# Designing an antibody Fv against a PqqD family protein

This site asks a binder to do different kinds of chemistry side by side: cover greasy helix and strand surfaces, satisfy exposed backbone, and accommodate both acidic and basic side chains. The target is a PqqD family protein from Coriobacteriales, possibly a single domain of it. All structures and binding outcomes here are computed, and none has been measured.

Target: MSTSTIHTMNSPAPRREVPMKIAKGFVRRAVGDSYMVVPVGMRTQDIPGVIALSETGDFIWRKLENGATEEELVDALLVEYDVDRQRAEAGVRGFVAELADKGWLED

Starting Fv: VH: EVQLQESGTELVKPGASVKISCKASGYDFTDFYMHWVKQRPEQGLEWIGYIYLGDGEEKYNEKFKVKATLTADQSSSTAYMQLNSLTSEDSAVYFCKRQLMFFETFDYWGQGTTLTVSS VL: DIELTQSPSSLSASLGGKVTITCKASQDILDDLGWYQHKPGKGPRLLIHYVDYLEPGIPSRFRGSGSGRDYSFSISNLEGGDIATYYCLQNYGPATFGGGTKLEIK

Structure prediction before any mutation:
């Protein structure tokens, strides 16, 4: 298993440089050891339930509440958690893709 | 639309091995966890283990660690489960289940593969 | 492993009625309990997670409650489409399921 130091000169992917932000209409709640995203306002008409996130999913969601690029999300995960870069990149890519597909990211 | 397509029904003899497949389609991303679950009539559901398609990392329920071997082919978005040394206790319906990293919502399940072990 | 004892194993009810299913854990599972619906020929469907949070798209006539070791699931205004087997699931430890409850509607 290769151990790597994070480098500022990694090759960027073009799409990963565009900041992304969670669309309005969600409230995040910690409930016990789980993390819930609760639609509010007009979204309750379109989403009649809640979204459950893992701890690291909640962490990424919170970063997206303030706006972040994919690279910033990956770097934040690597600082905060014991996860390798490839796994973090794959996870962030999938998470963002799902949010985009649902229309939950700001334009 | 995400769909999980499992291999068809299997009728096998005791002592044999079988390999069940589960292919994910309708989703552009191929890095996810694939879980396997055993269902026996009147005995409920048992979690077998998972494989992460991105790097092949496996985790097993201790009860199944010798019985089952999980593999995956990321390029075809297909997970496999091999069951060894089959007995009548292995007769069951086997489900695959997709889990995305970071979510505990949006699980999708296959239709189930019925395995019958009979002499 | 954490055992989930689900009751009853089967029940029958009328259209428009209400049913309640219970699930008792062998230890405190800190509300990490969900409910699944399984219809023959289809994969299981998650209805409720973390005791009482509905999955997106699940109608509010499905409800969950409980804490500690003792959990309940109910379906109000029963419809023919609710004919299924229902399972509780805990994921506080390695995932385990209840034995299931088969619902019939007469």
């Amino acid at each position: 298993m290769s151990t790597s130091t994070i480098h500022t000169m990694n090759s960027p992917a073009p799409r990963r440089e565009v900041p992304m932000k969670i669309a309005k209409g969600f409230v995040r709640r910690a409930v016990g050891d789980s993390y819930m995203v609760v639609p509010v306002g007009m979204r309750t008409q379109d989403i009649p339930g809640v979204i459950a996130l893992s701890e690291t999913g909640d962490f990424i969601w919170r970063k997206l509440e303030n706006g972040a690029t994919e690279e910033e999300l990956v770097d934040a995960l690597l600082v905060e958690y014991d996860v390798d870069r490839q796994r973090a990149e794959a996870g962030v890519r999938g998470f963002v893709a799902e949010l985009a597909d649902k229309g939950w990211l700001e334009d | 639309e995400v769909q999980l397509q499992e291999s068809g029904t299997e009728l096998v003899k005791p002592g044999a091995s079988v390999k069940i497949s589960c292919k994910a389609s309708g989703y552009d991303f191929t890095d996810f966890y694939m879980h396997w679950v055993k269902q026996r009539p009147e005995q409920g559901l048992e979690w077998i283990g998972y494989i992460y398609l991105g790097d092949g990392e496996e985790k097993y329920n201790e009860k199944f660690k010798v019985k089952a071997t999980l593999t995956a082919d990321q390029s075809s978005s297909t997970a496999y489960m091999q069951l060894n040394s089959l007995t009548s206790e292995d007769s069951a319906v086997y489900f695959c289940k997709r889990q995305l990293m970071f979510f505990e919502t949006f699980d999708y399940w296959g239709q189930g593969t019925t395995l019958t072990v009979s002499s | 492993d954490i055992e989930l004892t689900q009751s009853p194993s089967s029940l029958s009810a009328s259209l428009g009625g209400k049913v309640t299913i219970t699930c008792k854990a062998s230890q405190d599972i800190l509300d990490d309990l969900g409910w699944y619906q399984h219809k023959p020929g289809k994969g299981p469907r998650l209805l409720i997670h973390y005791v009482d949070y509905l999955e997106p798209g699940i109608p509010s006539r499905f409800r969950g409650s409980g804490s500690g070791r003792d959990y309940s699931f109910s379906i109000s205004n029963l419809e023919g489409g609710d004919i299924a087997t229902y399972y509780c699931l805990q994921n506080y430890g390695p995932a385990t399921f209840g034995g299931g409850t088969k619902l019939e509607i007469k």

Numbering is sequential along each chain. Binder residues are marked VH or VL, and unmarked residues are the target's. Each design is built on, and compared with, the best so far, called the incumbent.

## CDR-H3 and CDR-L2 along the strands

Design 1 combines VH Phe29Leu, Thr105Val and Phe106Arg with VL Leu54Phe, and the modelled interaction gets much weaker. No reliable pose emerges. Originally, VH Phe29 rests on Arg93, VH Thr105 and VL Leu54 hydrogen-bond to target backbone, and VH Phe106 lies against Ile51, Lys102 and Trp104. Removing a hydroxyl and putting arginine beside Lys102 are both plausible causes.

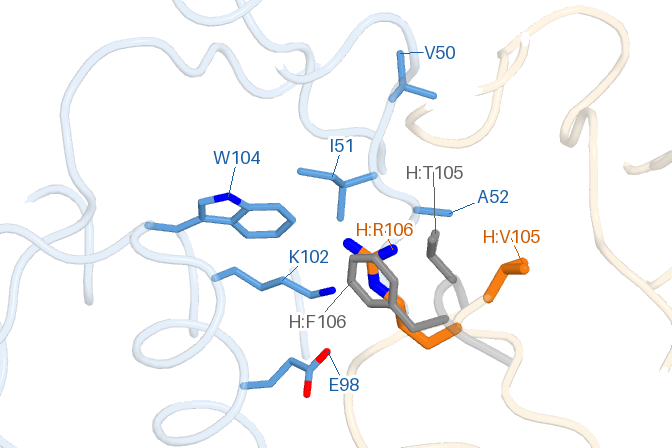
VH Phe106Arg and Thr105Val near Ile51, Ala52, Lys102 and Trp104, with old side chains gray, new ones orange and target residues blue. The close-ups each come from a single predicted structure, whose polar contacts are dashed; the text follows the consensus of the predictions, so the two can differ.

Design 2 tries VH Phe29Leu and Phe106Asp with VL Tyr53Lys and Pro56Val, and is far less likely to bind, by the model. Again the pose is uncertain. Charges replace the rings covering Trp104 and the Val31, Met36 and Val50 patch, probably a poor match for such nonpolar surfaces, though no mutation is isolated.

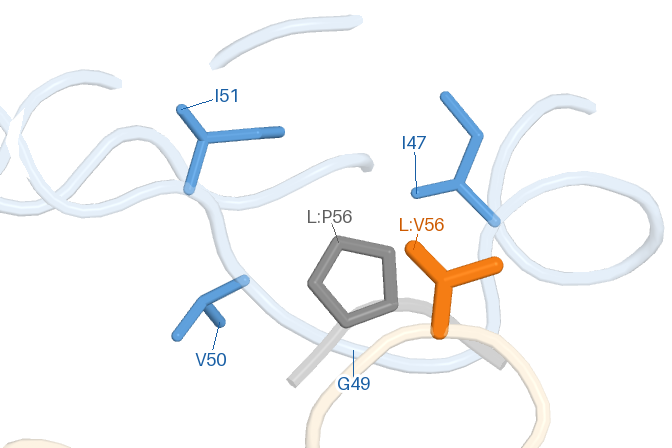
VL Pro56Val near Ile47, Gly49 and Val50, overlaid on the earlier design's pose.

## The charged rim

Design 3, VL Asp32His, is predicted to improve binding. The aspartate has no stable partner, whereas histidine hydrogen-bonds to Asp33. Replacing an acid near another acid may also relieve repulsion. This becomes the incumbent.

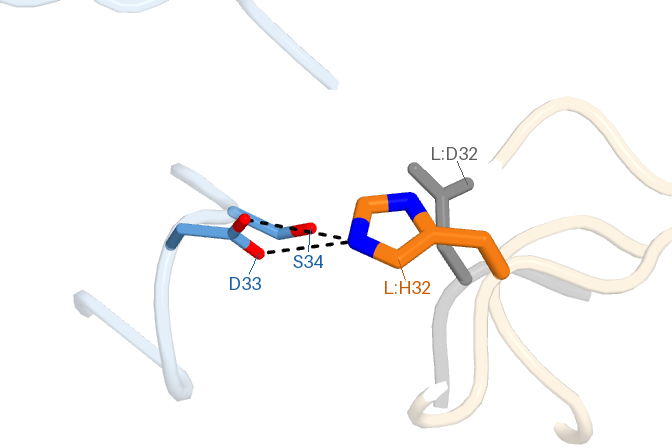
VL Asp32His beside Asp33 and Ser34.

With VH Asp55Lys in design 4, the modelled interaction gets much weaker. The aspartate forms a salt bridge with Arg87, and the lysine variant finds no dependable pose. Presumably the charge reversal turns attraction into repulsion.

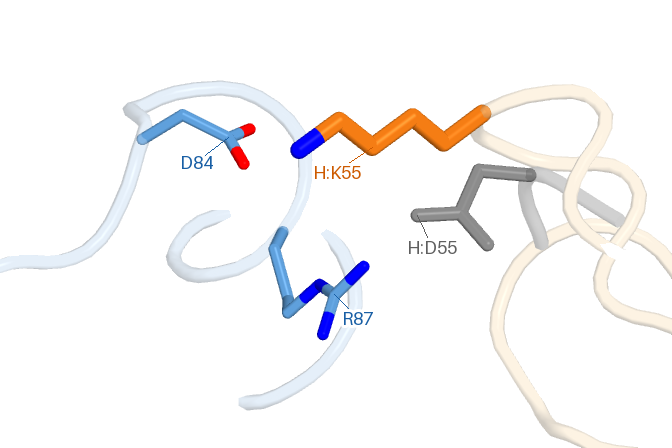
VH Asp55Lys near Asp84 and Arg87.

Design 5 pairs VH Asp31Tyr with VL Leu30Arg and is more likely to bind, by the model. VH 31 trades a salt bridge with Arg93 for packing against Arg93 and Gly94. VL 30, previously unengaged, gains a salt bridge with Asp33. Either could explain the gain, and both are kept.

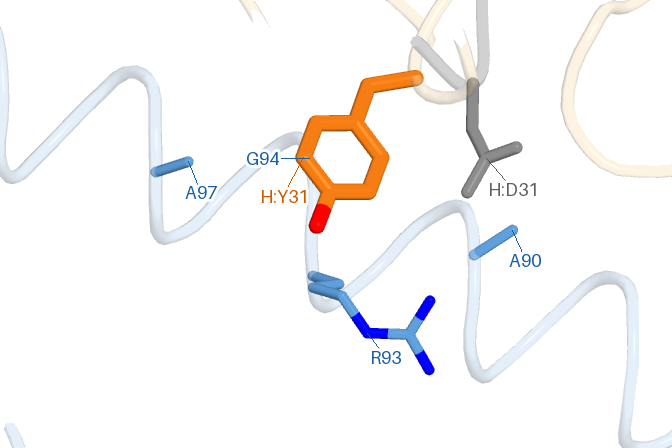
VH Asp31Tyr beside Ala90, Arg93 and Gly94.

## The helix face and the strand edge

Design 6, VH Leu100Lys with Phe103Leu, is predicted to impair binding severely. The lysine pairs with Glu98 but also approaches the like-charged Lys102. VH Phe103 packs against Ile51, Leu53, Phe95 and Glu98, whereas leucine only grazes the strand, and VH Thr105 loses its bond to Ala52. The loop seems to sit less well, but either mutation could be responsible.

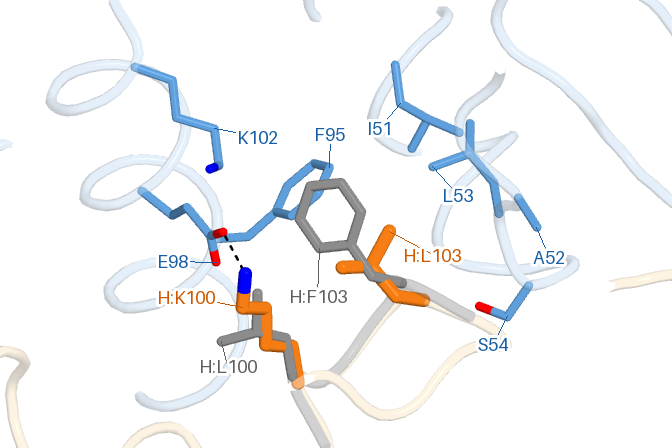
VH Phe103Leu and Leu100Lys among Ile51, Leu53, Phe95, Glu98 and Lys102.

Design 7, VH Tyr31Met, leaves predicted binding about the same. Methionine keeps the Gly94 contact and loses Arg93, so a ring appears dispensable here. The incumbent keeps tyrosine.

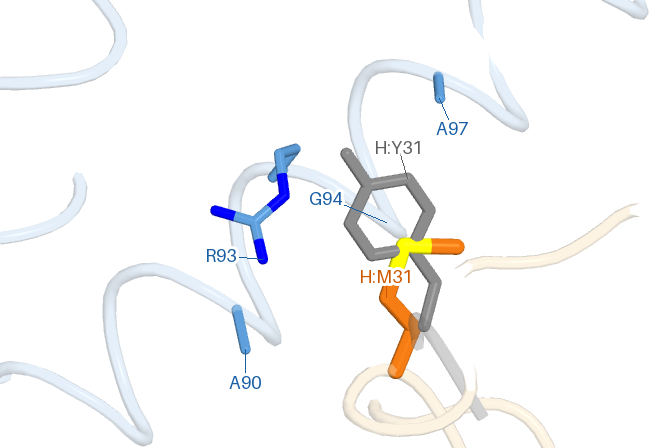
VH Tyr31Met near Arg93 and Gly94.

The single mutation in design 8, VH Thr105Asn, makes the modelled interaction stronger. Threonine hydrogen-bonds to the backbone of Ala52, while asparagine reaches that of Val50 too. An amide can both donate and accept hydrogen bonds, which probably suits this exposed backbone. It is carried forward, despite a lost bond between VL Leu54 and Val50.

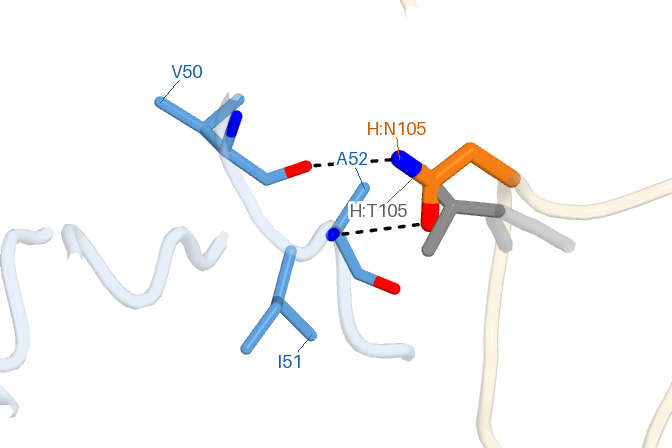
VH Thr105Asn along Val50, Ile51 and Ala52.

Design 9 brings VH Glu104Pro together with VL Asp31Lys, Tyr53Phe and Glu55Asn, and is predicted to improve binding. Proline gives up the backbone bond to Ala52 but still packs along Ala52, Leu53 and Ser54, perhaps stiffening the loop. VL Phe53 adds Val31 to its contacts with Met36 and Val50. VL Lys31 has no steady partner, and VL Asn55 merely brushes the target. All four join the incumbent, with the credit unassigned.

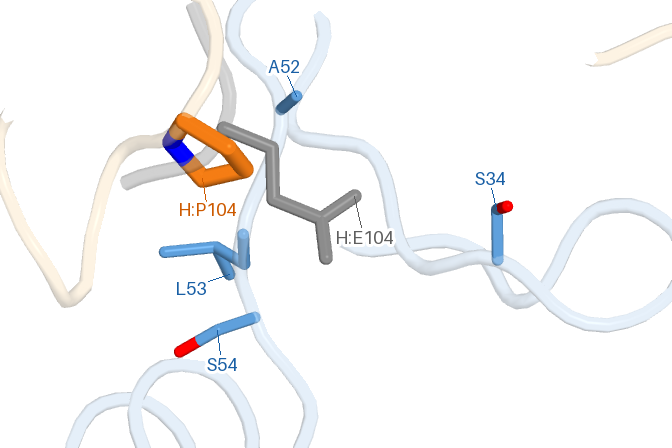
VH Glu104Pro against Ala52, Leu53 and Ser54.

## The CDR-H3 tip and the Met36 patch

Design 10 carries VH Tyr27Phe and Phe103Tyr with VL Phe53Glu and Pro56Val, and the modelled interaction gets much weaker. VH Phe103 sits in a largely hydrophobic pocket including Ile51, Trp61 and Leu99, but tyrosine retains only Leu53 and Phe95. VL Glu53 loses Val31, and VL Val56 loses Gly49 and Val50. Polar groups on greasy surfaces are a likely cost.

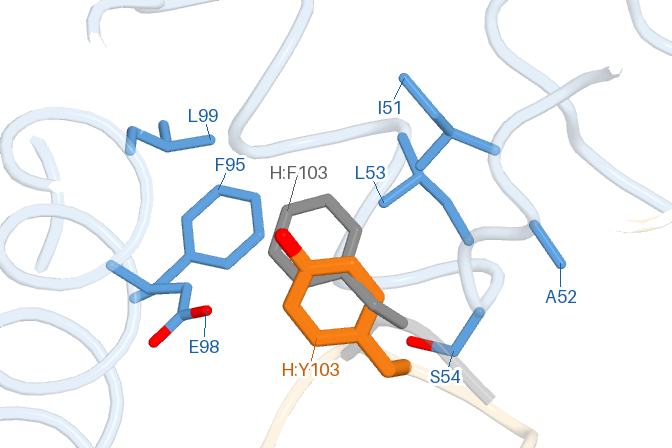
VH Phe103Tyr near Ile51, Leu53, Phe95 and Leu99.

Design 11, with VH Tyr27His, Phe102Ile and Pro104Phe, is much less likely to bind, by the model. VH His27 gains a hydrogen bond to Asp101, and VH Phe104 restores the backbone bond to Ala52. However, VH Ile102 loses the ring's contacts with Thr56, Ile60 and Gly91, which may outweigh those gains.

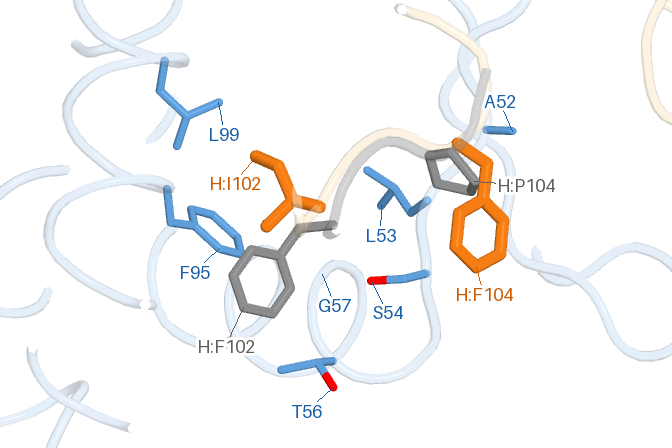
VH Phe102Ile and Pro104Phe near Ala52, Ser54, Thr56 and Phe95.

In design 12, VH Tyr31Arg, Phe102Gly and Phe103Leu are predicted to impair binding greatly. No trustworthy pose remains. Glycine removes the ring lodged between the helices, a likely cause, although the other mutations may contribute.

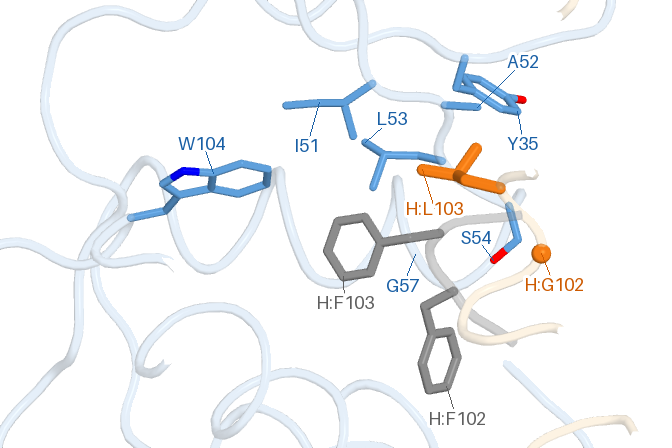
VH Phe103Leu and Phe102Gly near Ile51, Leu53 and Gly57, overlaid on the earlier design's pose.

Design 13 changes only VL Phe53Ile, and the modelled interaction gets much weaker. Isoleucine still touches Met36 and Val50 but misses Val31, and VL His49 loses Val50. Hydrophobicity alone seems insufficient, and a broad ring may cover this patch better.

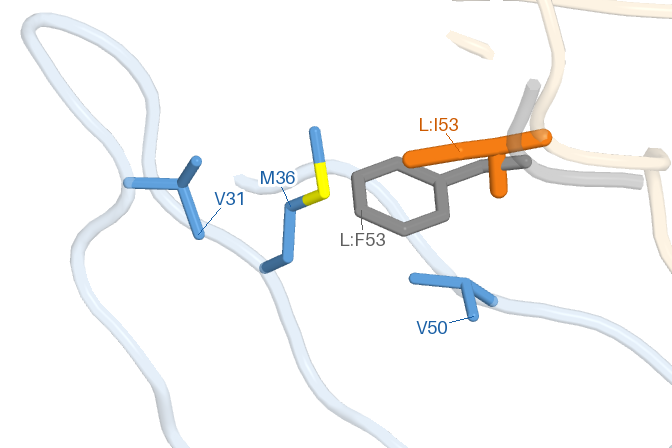
VL Phe53Ile over Val31, Met36 and Val50.

Design 14, VH Phe102Asn with Asn105Gln, is far less likely to bind, by the model. Glutamine preserves the contacts at VH 105. VH Asn102 hydrogen-bonds to Glu98 but abandons Thr56, Ile60 and Gly91, making the missing ring the stronger suspect.

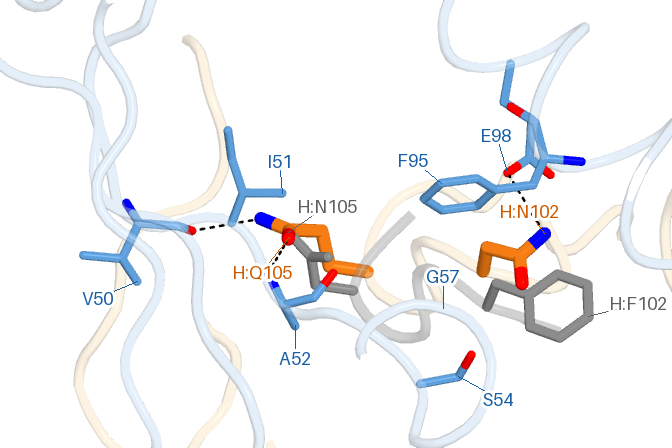
VH Phe102Asn and Asn105Gln near Val50, Ala52, Phe95 and Glu98.

## CDR-L2 and the rim

Design 15 combines VH Tyr27Phe and Asp55Asn with VL Tyr50Phe and Asn55Gln, and is predicted to impair binding. VH Asn55 loses the Arg87 salt bridge, while VL Phe50 keeps its packing but cannot hydrogen-bond to the Val31 backbone. The other positions hardly touch the target, so these polar losses are the likelier explanation.

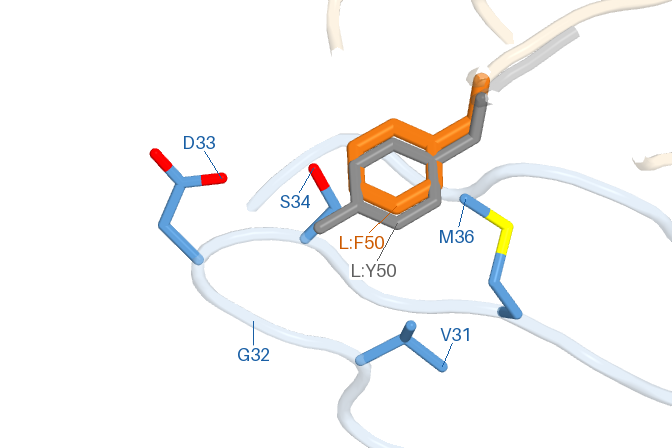
VL Tyr50Phe beside Val31, Ser34 and Met36.

With VL Pro56Asp in design 16, the modelled interaction gets weaker. Proline packs against Ile47, Gly49 and Val50. Aspartate only skims that loop and comes near Asp46, probably a poor setting for an acid.

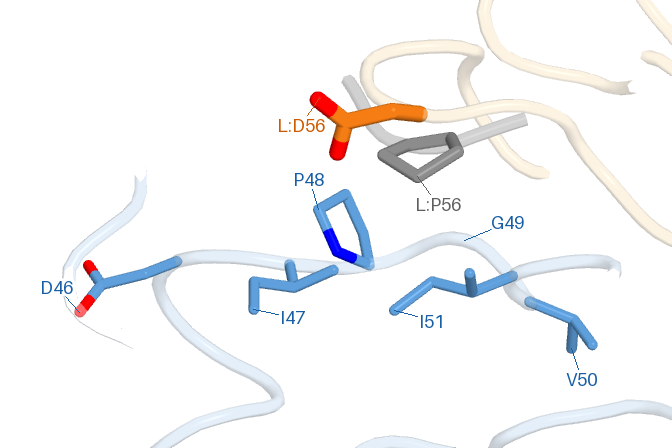
VL Pro56Asp near Asp46, Ile47, Gly49 and Val50.

## CDR-H3 against Glu98 and Trp104

Design 17, with VH Leu100Asn, Phe103Leu and Phe106Ile, is predicted to improve binding. VH 100 exchanges packing on Glu98 for a hydrogen bond to the Gly94 backbone. VH Leu103 retains only Phe95 and Glu98, and VH Ile106 keeps Lys102 and Trp104. Meanwhile VH Phe32 and Tyr52 gain helix contacts, suggesting that smaller side chains let the Fv settle differently. All three are kept. VH Phe103Leu also appears in designs 6 and 12, so its value may depend on its neighbours.

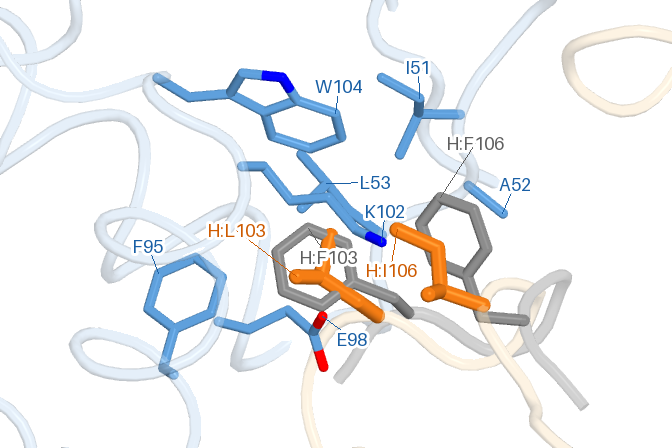
VH Phe103Leu and Phe106Ile near Phe95, Glu98, Lys102 and Trp104.

Design 18, VH Ile106Leu, leaves the modelled interaction essentially unchanged. Both isomers pack against Lys102 and Trp104, so branching seems unimportant, and isoleucine stays.

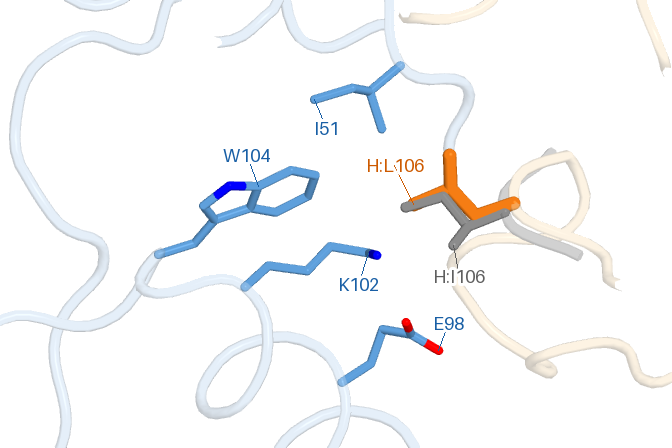
VH Ile106Leu beside Lys102 and Trp104.

## What this target wants

Design 17 is the best overall, with a confidently modelled interface and predicted binding far stronger than at the start.

Final Fv: VH: EVQLQESGTELVKPGASVKISCKASGYDFTYFYMHWVKQRPEQGLEWIGYIYLGDGEEKYNEKFKVKATLTADQSSSTAYMQLNSLTSEDSAVYFCKRQNMFLPNIDYWGQGTTLTVSS VL: DIELTQSPSSLSASLGGKVTITCKASQDIRKHLGWYQHKPGKGPRLLIHYVDFLNPGIPSRFRGSGSGRDYSFSISNLEGGDIATYYCLQNYGPATFGGGTKLEIK

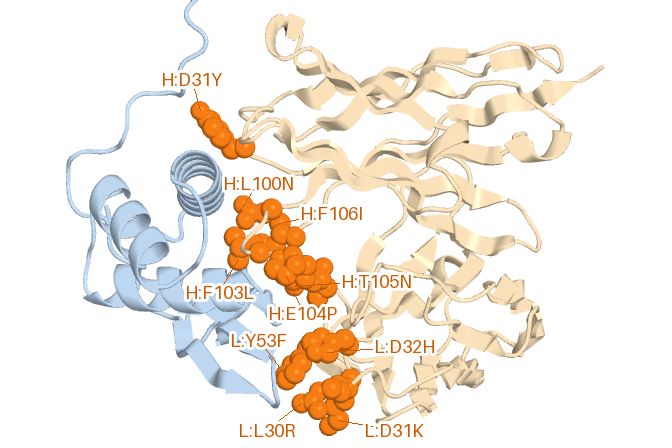
The final complex, with the target pale blue, the binder pale orange and side chains that differ from the start as orange spheres.

The predictions favor aromatic rings at VH 102, between the helices, and VL 53, over Val31, Met36 and Val50. They also favor asparagine at VH 105 for the exposed backbone, an acid at VH 55 facing Arg87, and histidine at VL 32 facing Asp33. Proline at VL 56 suits the Ile47 loop.

Support is less direct for VH Asn100, VH Pro104, VL Arg30 and the hydroxyl of VL Tyr50, since none is tested alone. VH 103 and VH 106 appear to want hydrophobic side chains, which can be aliphatic in the right company, and VH 31 accepts tyrosine or methionine.

The model argues against losing the rings at VH 102 or VL 53, placing positive charge at VH 55, or putting an acid at VL 56. Charges at VH 106 appear only in designs predicted to bind far more weakly, so they are best avoided too.